Client: The target is cell division protein ZapC from Gammaproteobacteria: MLRPSERWYWTYCPTKDRLLLDISDDAQFCSPFAASQLISQPVQQALSMAEAEMFWAIDDSLQLLALPPTVRLEICLTALSSAFVLPQGHKSWYFQAYSEYSPKAFELVRLHGSNSQYALVVATEGQSSSCLLLGEVDTLAGKTLPRLHLLRLLNNRLLPLQQGAQYRQSA

The starting minibinder is: GVTDLSTMSRDEVREAFRRFVEEGGEVIVRDPSGELPPMPFRYDPNNPAANPEFADLTEEDIEDLVDISLAFRAR

Co-folded model of the target and the binder:
């Protein structure tokens, strides 16, 4: 897997209308985020030490899922890109509520809409967390959200991986 | 107070959530099968930081809450 370096730079590209991460002369990551979604539009902003630390923390967490290196890289870079995204409104009602849980940043969690899905916590704030879906999920509102969709949720919608992560199904 | 949605029409549920956002209080959706605990929503517009998920709801968000409530009630 590629190693993050201060020679990587964030650049907003007006022609593509996308936040990009320039990795080398021959490699560039194109994030899913357009100007309308971004807090700021960087111009050759070098990857920070904090961003490099975030990258490795996320990659370590993803080892639990035995994902291919290219998939882990995509998730890591999408997660780093999310720091440039405007704050999302909460969508906690999309998922079943459980007991209070305080995830750590860069931890993997489970969500339960109509089906179960893994998510990556990219940031925590008070009783809420920003989460990146690691796969498609059917919400309780009848909407289907795609893989790598960014959500803001109350922490009581999140389950640790060690729990059985099921709806309460007893009658 | 507490508003129980169990017998409300779709339009009544929508109005209940609009009042919930504007005036605060508690709205409860019950699972008629008894398999799941009731789904409570609580909000105080004078203390939005206590329940930040309900600050600045859009009309689309209200329709999502209506959809969820009717689906949960129809279990």
């Amino acid at each position: 897997m590629l190693r993050p370096s201060e020679r990587w730079y964030w650049t907003y590209c007006p022609t593509k209308d996308r936040l990009l991460l320039d990795i080398s002369d021959d490699a560039q990551f194109c994030s899913p985020f357009a100007a309308s979604q971004l807090i700021s539009q960087p111009v050759q902003q070098a990857l920070s030490m904090a961003e490099a630390e975030m990258f490795w923390a996320i990659d370590d967490s993803l080892q639990l899922l035995a994902l291919p290196p290219t998939v882990r890289l995509e998730i890591c870079l999408t997660a780093l890109s999310s720091a440039f995204v405007l704050p999302q409104g909460h969508k906690s009602w999309y998922f079943q509520a459980y007991s209070e849980y305080s995830p750590k940043a860069f931890e993997l969690v489970r969500l339960h809409g109509s089906n179960s899905q893994y998510a990556l916590v990219v940031a925590t704030e008070g009783q809420s967390s920003s989460c990146l879906l690691l796969g498609e999920v059917d919400t309780l509102a009848g909407k289907t959200l795609p893989r790598l969709h960014l959500l803001r949720l109350l922490n009581n919608r999140l389950l640790p991986l060690q729990q059985g992560a099921q709806y309460r199904q007893s009658a | 107070g507490v508003t129980d949605l169990s017998t409300m029409s779709r339009d009544e549920v929508r109005e209940a959530f609009r009042r919930f956002v504007e005036e605060g209080g508690e709205v409860i959706v019950r699972d008629p099968s008894g398999e799941l605990p009731p789904m409570p929503f609580r909000y105080d517009p004078n203390n939005p930081a206590a329940n930040p998920e309900f600050a600045d709801l859009t009309e689309e968000d209200i329709e999502d809450l209506v959809d969820i409530s009717l689906a949960f009630r129809a279990r």

Consultant: Every structure and every change in binding here is computed, not measured.

Client: The first trial gives the binder glutamine in place of Leu36 and Phe41, serine in place of Glu53 and methionine in place of Phe54. What happens?

Consultant: Leu36 and Phe41 make no lasting contact, but Glu53 lies against the target's His90, Trp93 and Leu154, and Phe54 against Trp93. The set is predicted to destabilize the complex greatly, leaving no reliable pose. Lost packing around Trp93 may contribute, though the glutamines could also disturb the binder's fold.

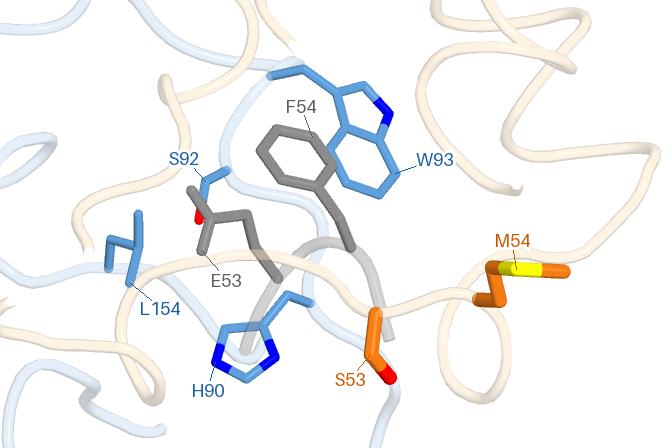
Serine in place of Glu53 and methionine in place of Phe54, overlaid on the template's pose near His90, Trp93 and Leu154, with old side chains gray, new ones orange and target residues blue. These views use one predicted model apiece and draw its polar contacts as dashes; a bond that most other predictions lack is treated as absent in the text.

Client: What about tyrosine in place of Met39 and valine in place of Ile68?

Consultant: Met39, on the binder's third strand, has no stable contact; Ile68, on its second helix, meets the target's Trp93, Leu140 and Ala141. This is a better predicted binder and becomes the template, the design that further mutations build on. Tyr39 hydrogen-bonds to the target's Arg157, while the smaller Val68 keeps the same hydrophobic partners. Either could be responsible.

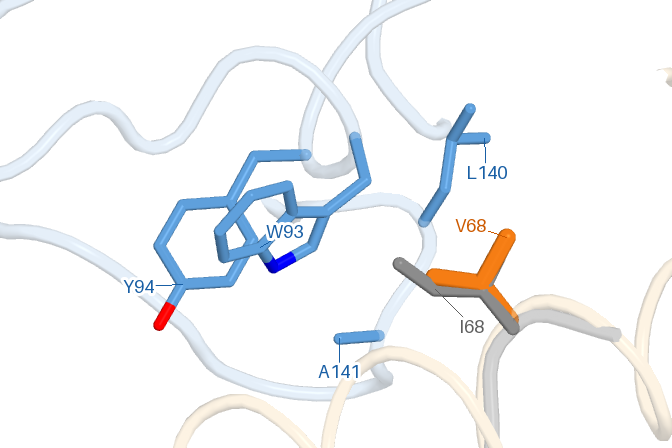
Valine in place of Ile68, beside the target's Trp93, Leu140 and Ala141.

Client: And lysine in place of Tyr39?

Consultant: That removes the hydroxyl-bearing ring that bonds to Arg157. The mutation is predicted to stabilize the complex greatly, so Lys39 joins the template. It only grazes the target's Leu140, which does not explain the gain, but the hydrogen bond appears dispensable.

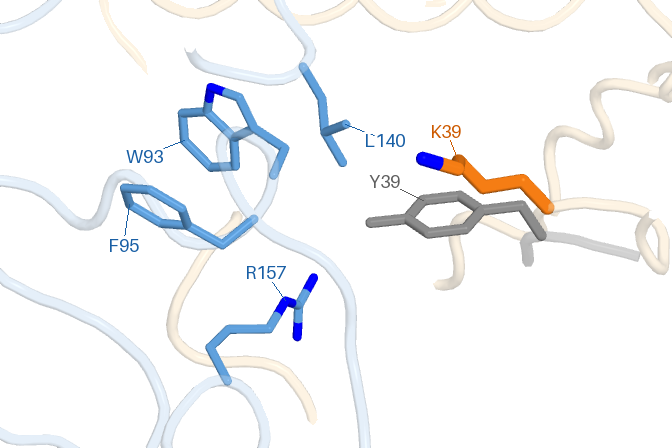
Lysine in place of Tyr39, with the target's Leu140 and Arg157.

Client: Suppose leucine goes in place of Phe17, lysine in place of Glu35, asparagine in place of Asp56 and glutamate in place of Val68.

Consultant: Of these, only Val68 engages the target, at Trp93, Leu140 and Ala141. The result is a far poorer predicted binder, without a dependable pose. Burying a carboxylate against a hydrophobic patch is probably costly, although the other mutations may share the blame.

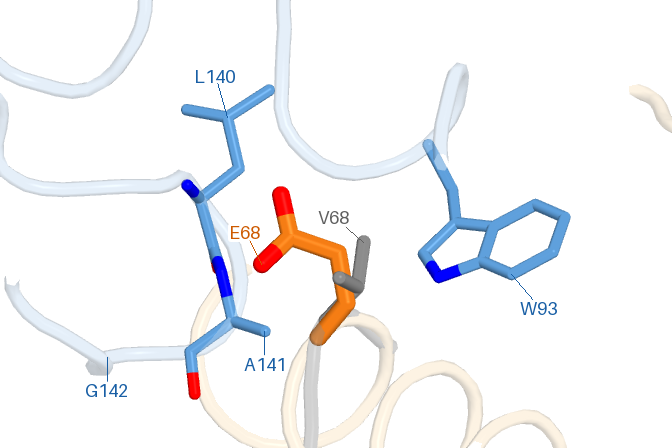
Glutamate in place of Val68, overlaid on the template's pose near Trp93, Leu140 and Ala141.

Client: How about glutamate in place of Asp64 and tryptophan in place of Asp67?

Consultant: Both sit on the second helix. Asp64 hydrogen-bonds to the target's Tyr94 and forms a salt bridge with Lys143; Asp67 rests on Ala141. The pair is predicted to destabilize the complex severely, and the binder's placement becomes uncertain. Glutamate keeps the charge but may overshoot its partners, or tryptophan may be too bulky.

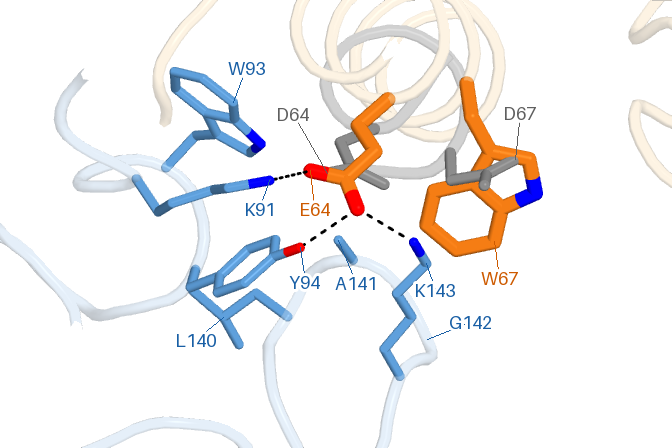
Glutamate in place of Asp64 and tryptophan in place of Asp67, near Tyr94, Ala141 and Lys143.

Client: What does threonine in place of Glu53 do alone?

Consultant: In this template, that loop glutamate touches the target's His90 and Leu154 and hydrogen-bonds to Ser92. Threonine makes a much poorer predicted binder, with no trustworthy pose. A short, branched, neutral side chain probably cannot span the same surface.

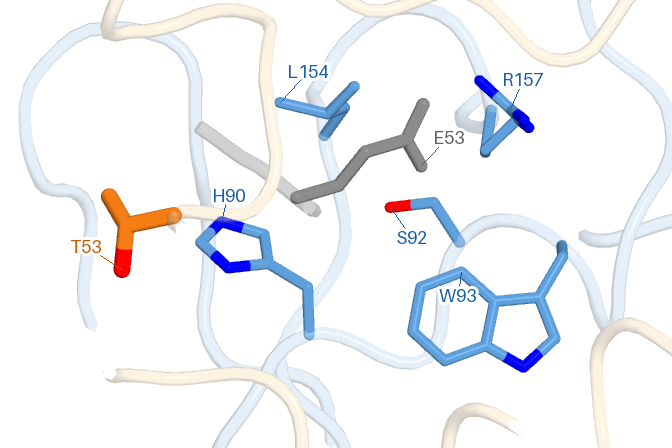
Threonine in place of Glu53, overlaid on the template's pose near His90, Ser92 and Leu154.

Client: Take aspartate in place of Glu53, isoleucine in place of Leu65, and glutamate in place of both Asp67 and Val68.

Consultant: Glu53 and Asp67 have the partners just described, while Leu65 and Val68 both lean on the target's Trp93. Together the mutations are predicted to destabilize the complex sharply, and no clear pose emerges. Aspartate keeps the charge with less reach, but with glutamate again at the hydrophobic patch, the cause cannot be singled out.

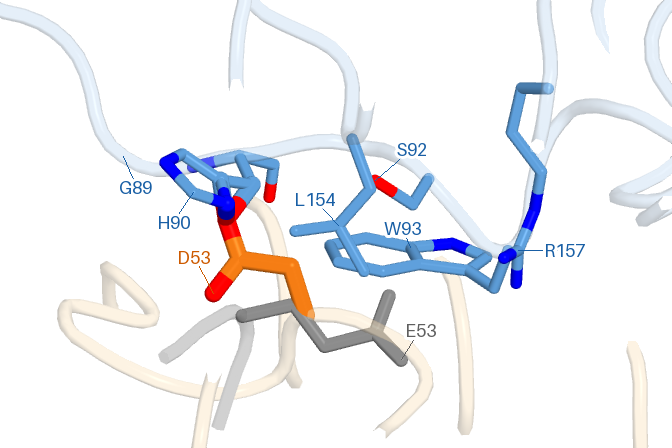
Aspartate in place of Glu53, near His90, Ser92 and Leu154.

Client: And tyrosine in place of Asp61, with serine in place of Asp67?

Consultant: Asp61, on the second helix, pairs with the target's Lys91 and touches Trp93; Asp67 contacts Ala141. The variant is a far poorer predicted binder whose position is unresolved. Tyrosine cannot form that salt bridge, a plausible cause, though serine may matter too.

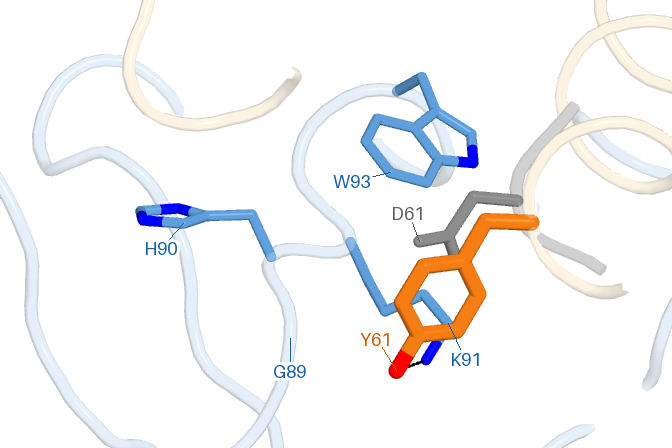
Tyrosine in place of Asp61, near Lys91 and Trp93.

Client: What about valine in place of Thr3?

Consultant: Thr3 lies on the binder's first strand, away from the target. The mutation is predicted to destabilize the complex. Valine makes no contact either, so the interface offers no explanation.

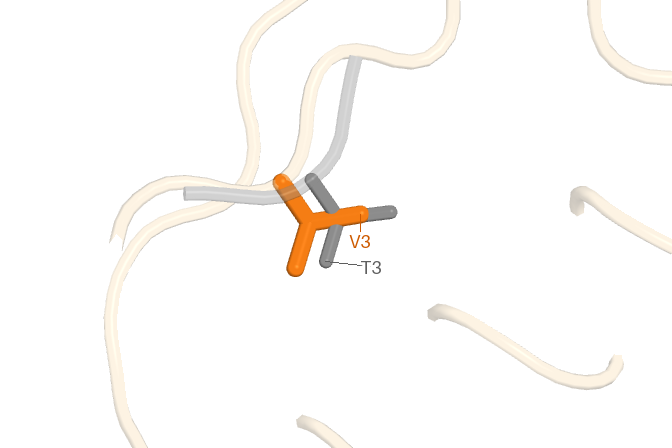
Valine in place of Thr3, with no target residue close enough to show.

Client: Now take valine in place of Thr3 together with threonine in place of Val2, serine in place of Asn46 and valine in place of Ala55.

Consultant: None of these strand and loop residues has a steady hold on the target. Predicted binding is essentially unchanged, and the template stays. The new side chains make no lasting contact, although the binder's Ala49 backbone gains a hydrogen bond to the target's Gln127, Pro52 settles against Gln127, and Glu53 against Ser92. Extra contacts evidently need not improve a prediction.

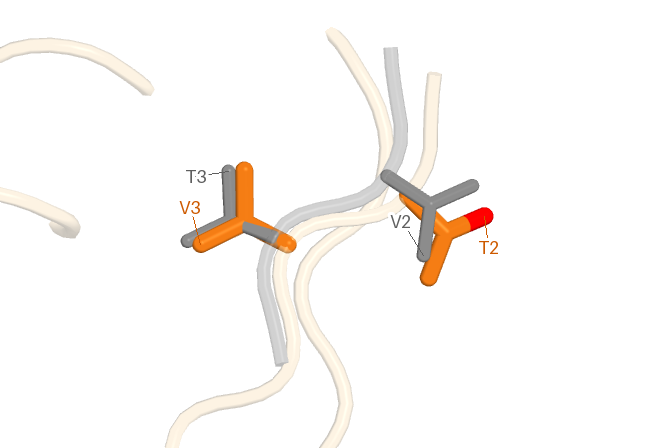
Threonine in place of Val2 and valine in place of Thr3, with no target residue nearby.

Client: How do glutamine in place of Lys39 and alanine in place of Ser69 fare?

Consultant: Lys39 just brushes the target's Leu140, and Ser69, on the second helix, has no regular partner. This is a much poorer predicted binder. Neither new residue holds a contact. The drop fits a preference for lysine at 39, but alanine is not ruled out, and the contacts explain little.

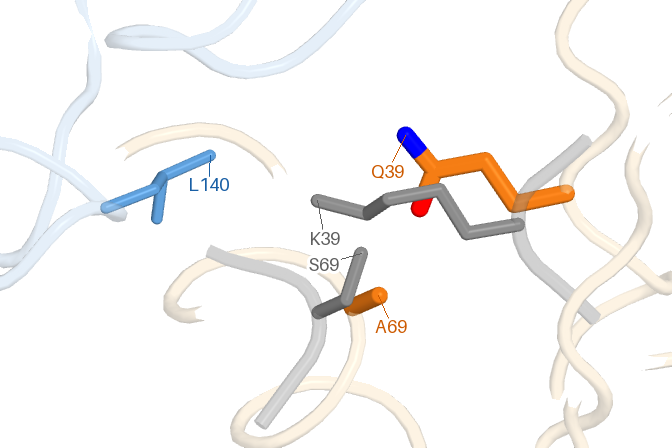
Glutamine in place of Lys39 and alanine in place of Ser69, with the target's Leu140.

Client: And threonine in place of Ala49, with lysine in place of Leu65?

Consultant: Ala49, in a loop, skims the target's Gln127, while Leu65 presses on Trp93. A large destabilization of the complex is predicted, with no settled pose. Lysine probably suits the tryptophan's surroundings less well than a compact hydrophobic group does, though it is not tested alone.

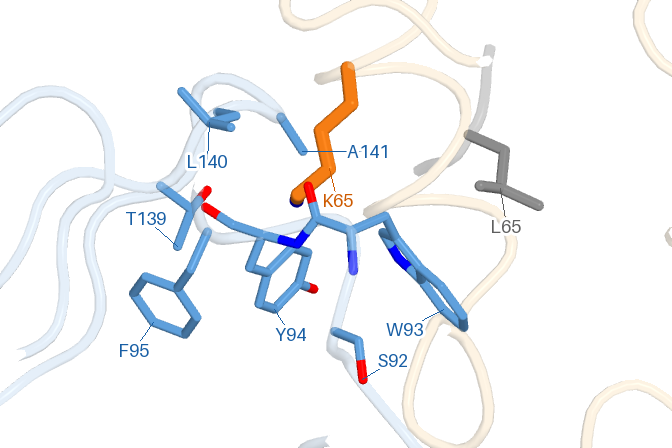
Lysine in place of Leu65, overlaid on the template's pose near Trp93 and Leu140.

Client: Consider leucine in place of Ala49, tryptophan in place of Phe54, threonine in place of Leu65 and arginine in place of Asp67.

Consultant: Phe54 and Leu65 both flank the target's Trp93; Ala49 is by Gln127 and Asp67 by Ala141. The combination is a far poorer predicted binder and finds no convincing pose. It may disrupt the fit around Trp93, and arginine brings positive charge toward the target's Lys143.

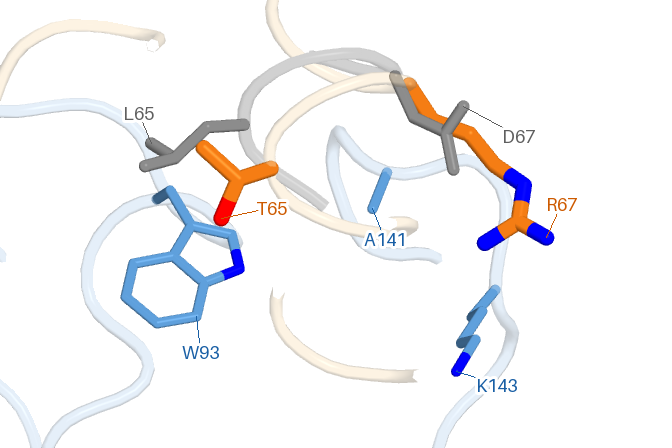
Arginine in place of Asp67 and threonine in place of Leu65, near Trp93, Ala141 and Lys143.

Client: What about only serine in place of Asn46?

Consultant: This loop asparagine has no lasting contact. The complex is predicted to be about as stable as before, so the template stands. Serine also stays clear of the target, which probably explains the indifference.

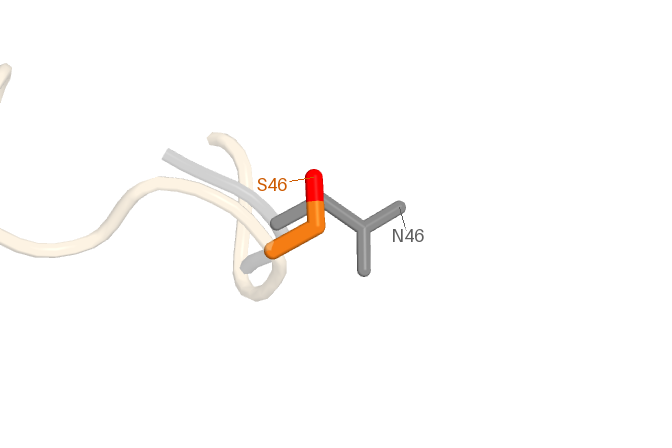
Serine in place of Asn46, with no target residue in range.

Client: How about isoleucine in place of Val13, alanine in place of Glu22, arginine in place of Pro40 and methionine in place of Ala71?

Consultant: Val13 and Glu22, on the first helix, and Pro40, on the third strand, do not engage the target. Ala71, on the second helix, scarcely reaches its Leu140. The set is predicted to stabilize the complex, and all four enter the template. Only Met71 gains contacts, lying across Ala141 and Gly142. A long, flexible, nonpolar side chain plausibly suits those small residues, but the credit belongs to the group.

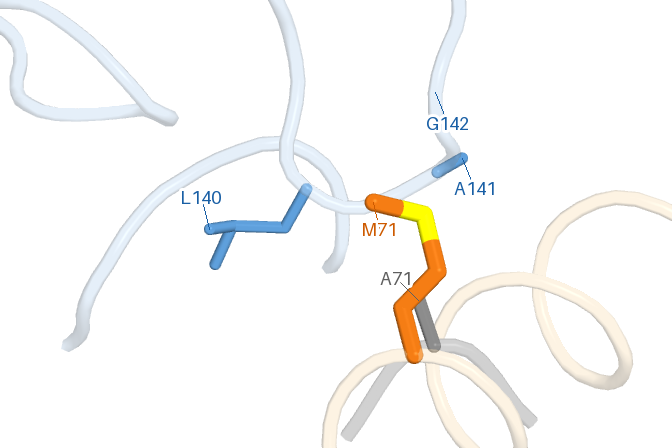
Methionine in place of Ala71, beside Leu140, Ala141 and Gly142.

Client: And threonine in place of Glu53 on this template?

Consultant: Here Glu53 contacts the target's His90, Trp93 and Leu154. Threonine is again predicted to destabilize the complex greatly, leaving the pose in doubt. The Ser92 hydrogen bond is absent from this template, so glutamate's reach or charge probably matters more than that bond.

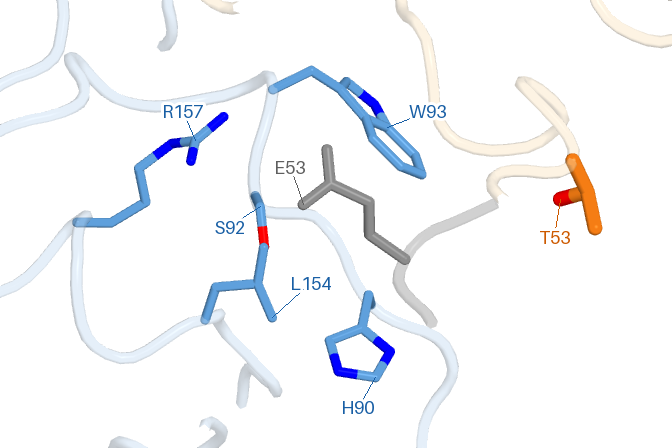
Threonine in place of Glu53, overlaid on the template's pose near His90, Trp93 and Leu154.

Client: Which design is best overall?

Consultant: The template carrying Ile13, Ala22, Lys39, Arg40, Val68 and Met71, a far better predicted binder than the start, with a confidently modelled interface: GVTDLSTMSRDEIREAFRRFVAEGGEVIVRDPSGELPPKRFRYDPNNPAANPEFADLTEEDIEDLVDVSLMFRAR

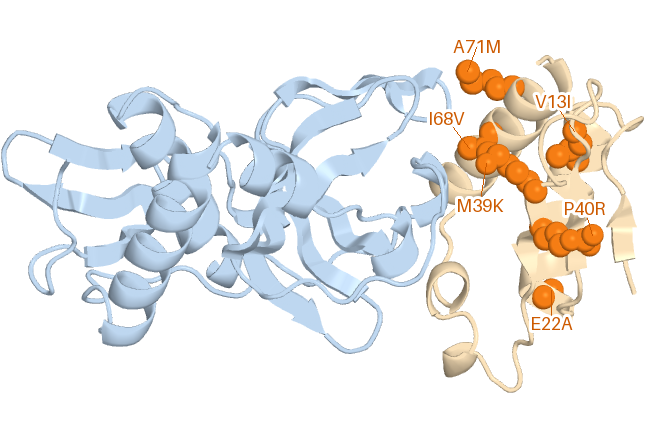
The final complex, with the target pale blue, the binder pale orange and side chains that differ from the start as orange spheres.

Client: What does this target want from a binder?

Consultant: The predictions favor surrounding the target's Trp93 with hydrophobic side chains at binder positions 54, 57, 65 and 68, with methionine at 71 extending toward Ala141 and Gly142. They favor acids alongside: Asp61 for the target's Lys91, Glu60 and Asp64 for Lys143, Asp64 also for Tyr94, and Asp67 beside Ala141. Much of this rests on modelled contacts and grouped mutations. The clearest single preferences are glutamate over threonine at 53 and lysine over tyrosine at 39, the latter unexplained. They disfavor shortening residue 53 and, less certainly, putting charge at 65 or 68 or replacing the second helix's aspartates at 61, 64 and 67.